Reading an antibody interface on a Vagococcus DUF2187 protein

The surface covered by this antibody Fv spanned strands, adjoining loops and a helical stretch of a DUF2187 domain-containing protein from Vagococcus, mixing exposed hydrophobic side chains with charged ones. All structures and changes in binding described here were computed from modelled interfaces, and none was measured.

Target sequence: MIGVNKDNVELGEKYNCKTSLLEREFSGTIIAKYENTCIVELLSCAFEDSQKALEYNNRFVIGFNDLA

Starting antibody: VH: EVQLVESGGGLVQPGGSLRLSCAASGFTLRFMVIHWVRQAPGKGLEWVASIDAYDGDTSYADSVKGRFTISADTSKNTAYLQMNSLRAEDTAVYYCARSFRKFPFDPGYPPLDYWGQGTLVTVSS VL: DIQMTQSPSSLSASVGDRVTITCRASQSVSSYLAWYQQKPGKAPKLLIYSASKLYSGVPSRFSGSRSGTDFTLTISSLQPEDFATYYCQQGYSLPFTFGQGTKVEIK

Numbering runs sequentially along each chain, rather than following an antibody scheme. Antibody residues are labelled heavy or light; all others belong to the target.

At the start, heavy CDR-H3 reached from R24 across the strand residues F26, L43 and S44 to the helical F47, S50 and L54. CDR-H1 and CDR-H2 covered E41, L43, L54 and N58, while the light chain met F47 and E48. Each mutant was built from the current lead, initially the starting antibody, and compared with it.

1. Heavy Y54D with heavy F100Y greatly reduced predicted binding. Heavy Y54 had rested on L43, and heavy F100 on F47, S50 and L54. The mutant had no reliable docked structure, so its contacts could not be read. Both swaps brought polar groups to largely hydrophobic contacts, a plausible cost that could not be divided between them.

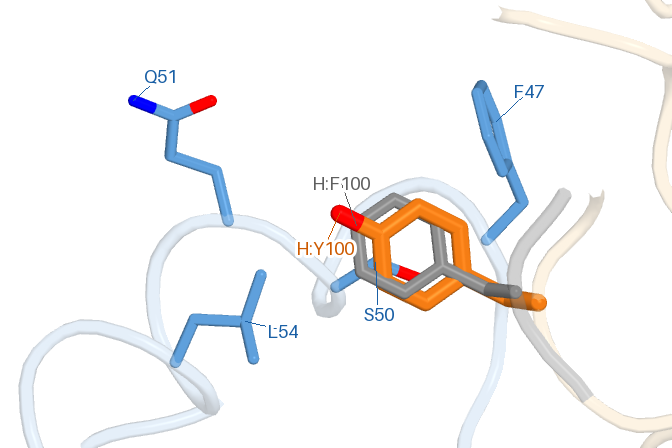
Heavy F100Y beside F47, S50, Q51 and L54, with the old side chain gray, the new one orange and target residues blue. Dashes in these pictures mark polar contacts in a single prediction; only those that persist from model to model count as bonds in the text.

2. With heavy R101S and heavy P110I, predicted binding was sharply reduced. Heavy R101 had hydrogen-bonded to the L43 backbone and heavy P110 had lain against F47, but the mutant could not be placed with confidence. Serine probably lacked arginine's reach, and replacing proline may have loosened CDR-H3.

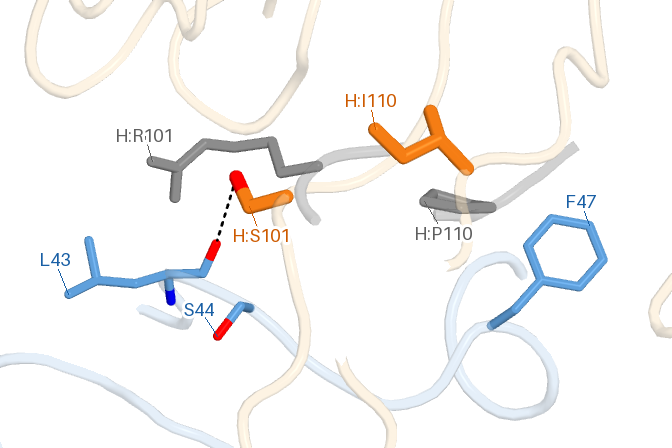
Heavy R101S and P110I near L43, S44 and F47.

3. Heavy F31P plus heavy R101K left predicted binding much reduced. Heavy F31, in CDR-H1, had contacted E41 and N58; the mutant's position was uncertain. Lysine kept the charge of heavy R101 but not its broad hydrogen-bonding group, while proline could have bent CDR-H1. Either might have been responsible.

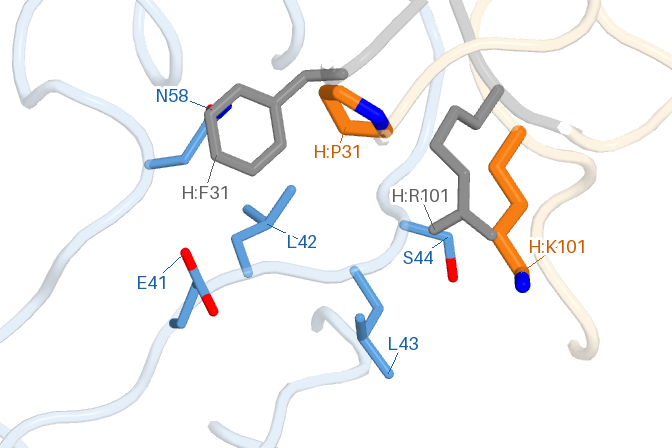
Heavy F31P and R101K with E41, L43 and N58.

4. Swapping in heavy K102R and heavy D106F greatly reduced predicted binding, and no dependable arrangement emerged. Heavy K102 had only grazed S44, whereas heavy D106 had formed a salt bridge with R24. Phenylalanine cannot pair charges, making it the likelier culprit, although this pair alone did not establish that.

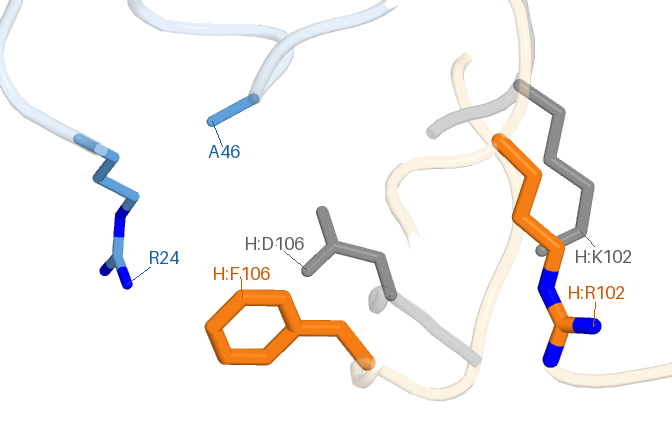
Heavy K102R and D106F near R24 and A46.

5. For heavy F31R with heavy F103N, predicted binding was strongly reduced. The ring of heavy F103 had spanned F26, S44, C45 and A46, a patch that small, polar asparagine would be expected to cover poorly. Heavy F31 also gave up its ring beside E41 and N58. Without a trustworthy model of the complex, the two effects stayed entangled.

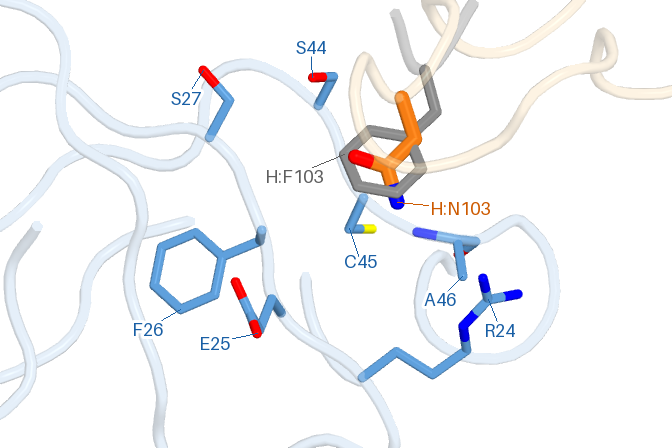
Heavy F103N with F26, S44, C45 and A46.

6. Heavy D106S, on its own, greatly reduced predicted binding. The antibody no longer docked convincingly. Serine is small and polar but uncharged, so this single swap suggested that the salt bridge from heavy D106 to R24 was an anchor of the interface.

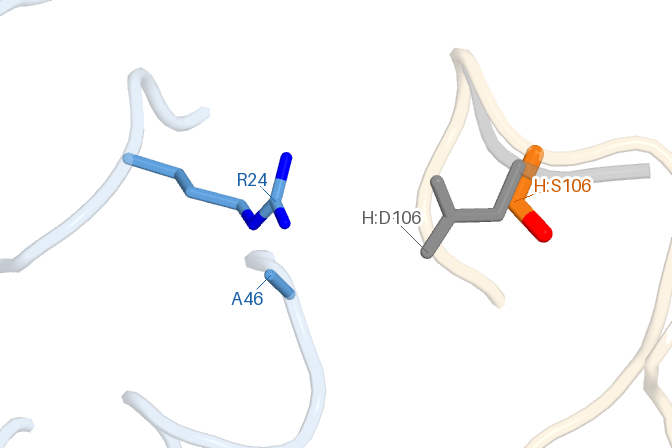
Heavy D106S beside R24 and A46.

7. Heavy P104I, on its own, improved predicted binding. The proline had scarcely reached S44; isoleucine packed against S27 and made a backbone hydrogen bond to S44. Unlike proline, it has a backbone NH to offer a strand, and this, with its larger side chain, may explain the gain. The mutant became the current lead.

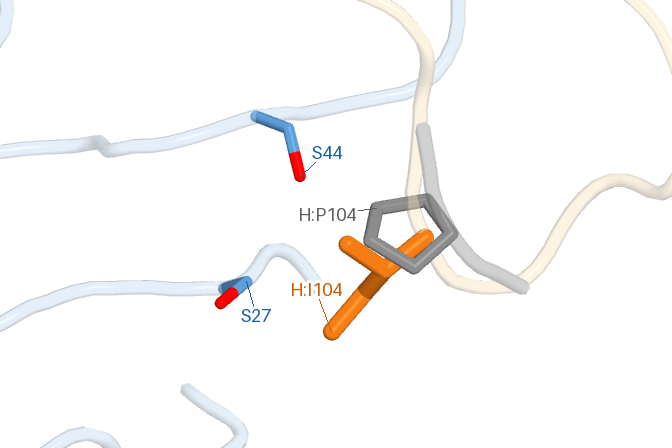
Heavy P104I beside S27 and S44.

8. Heavy Y54K with heavy F100Y greatly reduced predicted binding. In the current lead, heavy Y54 had hydrogen-bonded to E41 as well as touching L43. Lysine kept the L43 contact and formed a salt bridge with E41, while heavy Y100 retained F47, S50 and L54 and added a hydrogen bond to Q51. Heavy F31 lost touch with E41, but these contacts hardly explained so large a drop. New polar bonds were no guarantee of a gain.

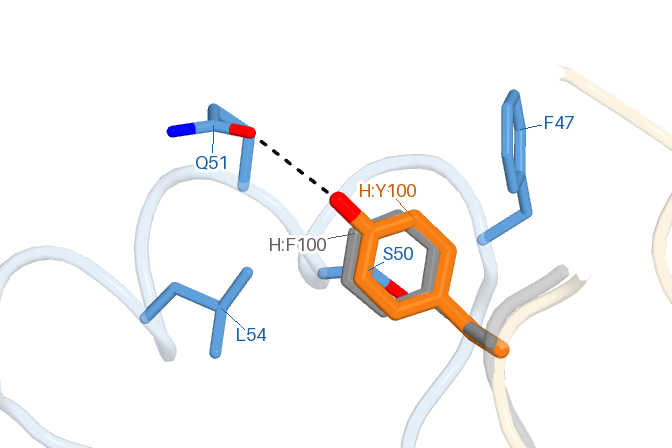
Heavy F100Y with F47, S50, Q51 and L54.

9. When heavy Y54E was paired with light Y49S, predicted binding was heavily reduced. The glutamate held neither E41 nor L43, perhaps repelled by the former. At the light framework position, serine only brushed F47 where tyrosine had covered it, and light Y55 lost F47 too. Two separate parts of the interface had thinned at once.

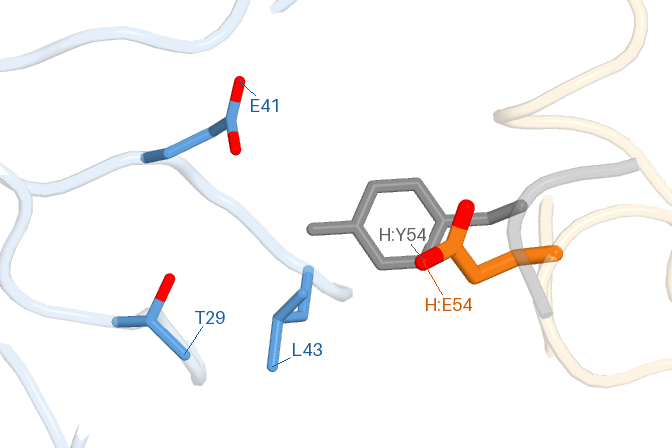
Heavy Y54E near T29, E41 and L43.

10. Heavy R98N and light Y49P together reduced predicted binding. Heavy R98 had been at the fringe of Q51 and L54, and asparagine made no lasting contact. Light P49 still met F47, but heavy P110 and light Y55 no longer did, and the salt bridge from light K53 to E48 disappeared. Proline may have distorted the neighbouring CDR-L2, though the heavy swap could have contributed.

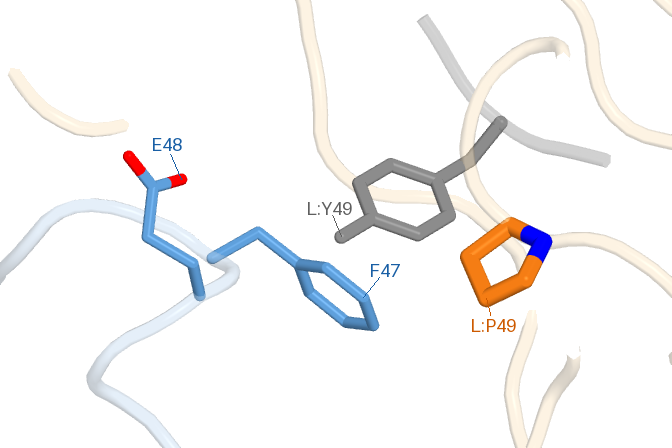
Light Y49P beside F47 and E48.

11. With heavy R101D and heavy F103T, predicted binding was greatly reduced, and the docking was unresolved. Aspartate could not replace arginine as a donor to the L43 backbone. Threonine was probably too small for the patch under heavy F103, which in the current lead included R24 alongside F26, S44, C45 and A46.

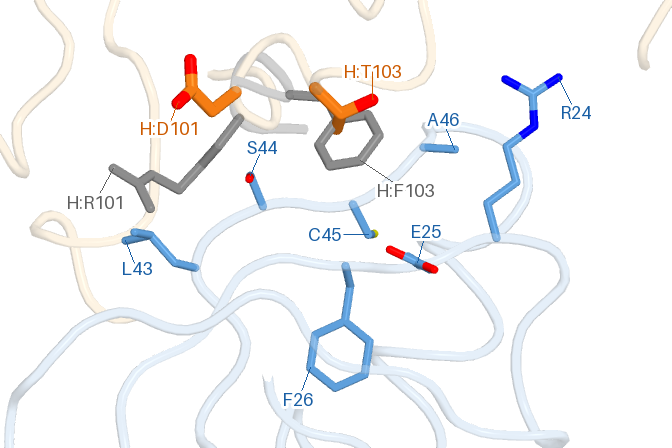
Heavy R101D and F103T with R24, F26, L43, S44, C45 and A46.

12. With heavy F105H and heavy D113E, predicted binding was improved. Heavy F105 had leaned on N16, which histidine merely skimmed. Glutamate, one carbon longer than aspartate, turned a marginal touch on F47 into packing, although heavy I104 lost S27 and light Y55 lost F47. The added reach may have helped, but the contacts were mixed and neither swap was tested alone. Both passed into the current lead.

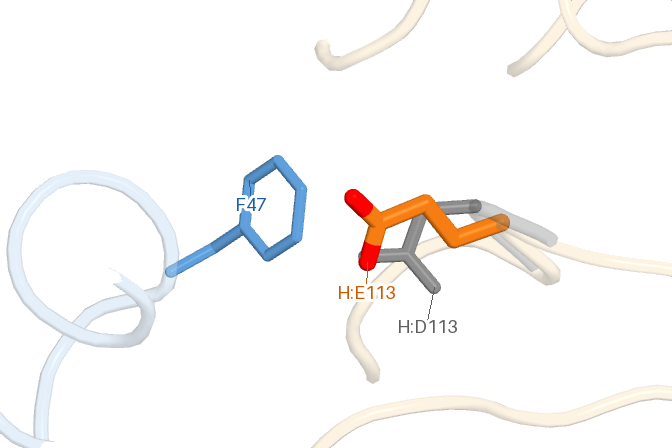
Heavy D113E beside F47.

13. Heavy D106K plus heavy P110L left predicted binding far reduced, with no credible placement on the target. Lysine put a positive charge where aspartate had paired with R24, and leucine replaced the proline against F47. Since serine alone had been costly at heavy 106, losing the acid may have been enough.

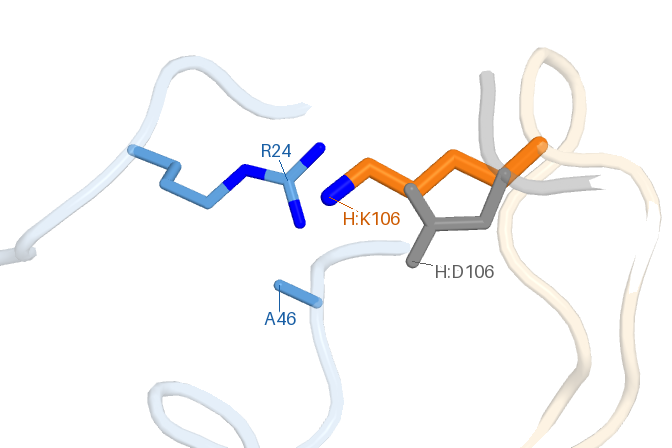
Heavy D106K near R24 and A46, with the mutant laid onto the earlier design's pose.

14. Heavy F31L and light Y49V together improved predicted binding. Leucine kept the contact with N58, and valine the one with F47. Heavy I104 regained S27 but lost its hydrogen bond to S44; heavy Y54 lost its bond to E41, and heavy P110 left F47. Smaller hydrophobic side chains may have let the antibody settle differently, but the contacts gave no clear reason for the gain. This pair was carried forward in the current lead.

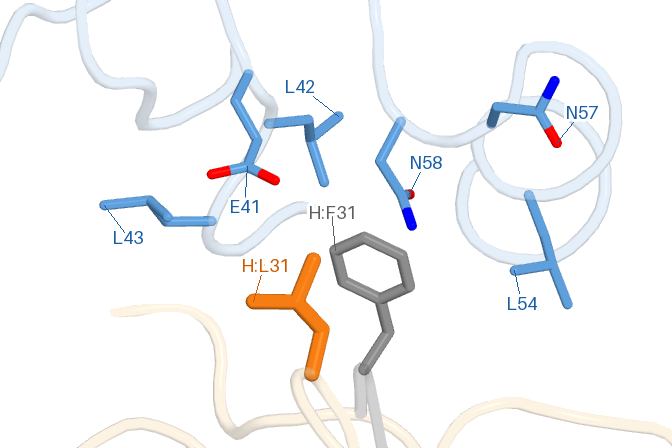
Heavy F31L with E41, L43, L54 and N58.

15. Heavy R30S with heavy Y54A greatly reduced predicted binding. Neither short side chain kept a steady hold on the target, so the salt bridge from heavy R30 to E41 and the packing of heavy Y54 on L43 both vanished. Heavy L31 also lost N58. Heavy I104 recovered its bond to S44, apparently too little to compensate.

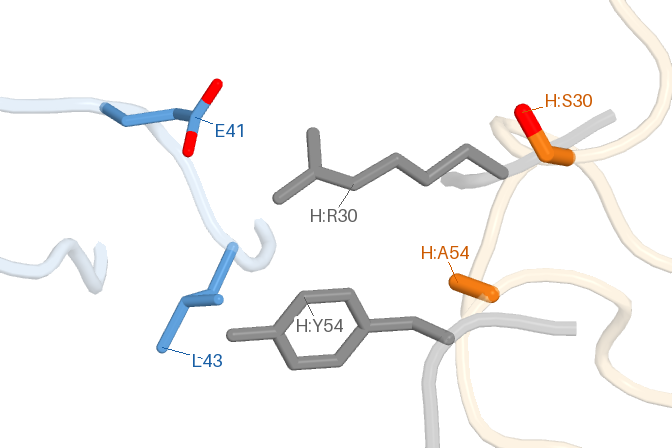
Heavy R30S and Y54A near E41 and L43.

The best design overall was mutant 14, carrying heavy F31L, P104I, F105H and D113E and light Y49V. Its predicted binding was greatly improved over the start, and its interface was modelled with confidence.

Final antibody: VH: EVQLVESGGGLVQPGGSLRLSCAASGFTLRLMVIHWVRQAPGKGLEWVASIDAYDGDTSYADSVKGRFTISADTSKNTAYLQMNSLRAEDTAVYYCARSFRKFIHDPGYPPLEYWGQGTLVTVSS VL: DIQMTQSPSSLSASVGDRVTITCRASQSVSSYLAWYQQKPGKAPKLLIVSASKLYSGVPSRFSGSRSGTDFTLTISSLQPEDFATYYCQQGYSLPFTFGQGTKVEIK

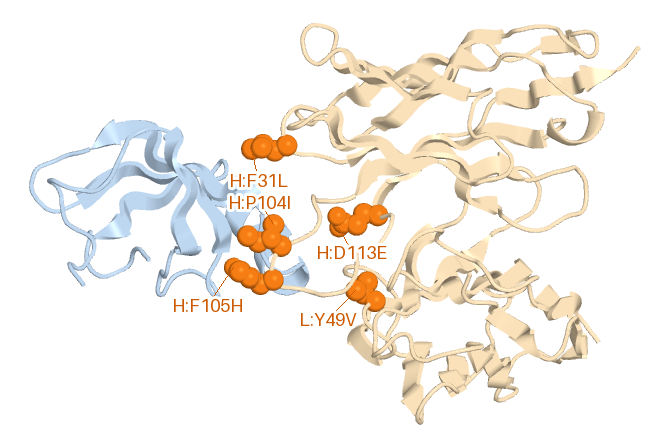
The whole final complex, with the target pale blue, the antibody pale orange and side chains that differ from the start as orange spheres.

The predictions favored an acid at heavy 106 facing R24 and isoleucine at heavy 104 beside S27 and S44, the two preferences backed by single swaps. Paired swaps supported, less directly, keeping arginine at heavy 30 for E41 and at heavy 101 for the L43 backbone, tyrosine at heavy 54 on L43, and phenylalanine at heavy 100 on the helix and at heavy 103 over F26 and S44 to A46. Moderately sized hydrophobic residues sufficed at heavy 31 against N58 and at light 49 against F47, which heavy P111 and E113 also covered. The models argued against removing the charged partners of R24 and E41, shrinking or charging heavy Y54, making heavy F103 small and polar, or introducing proline at heavy 31 or light 49.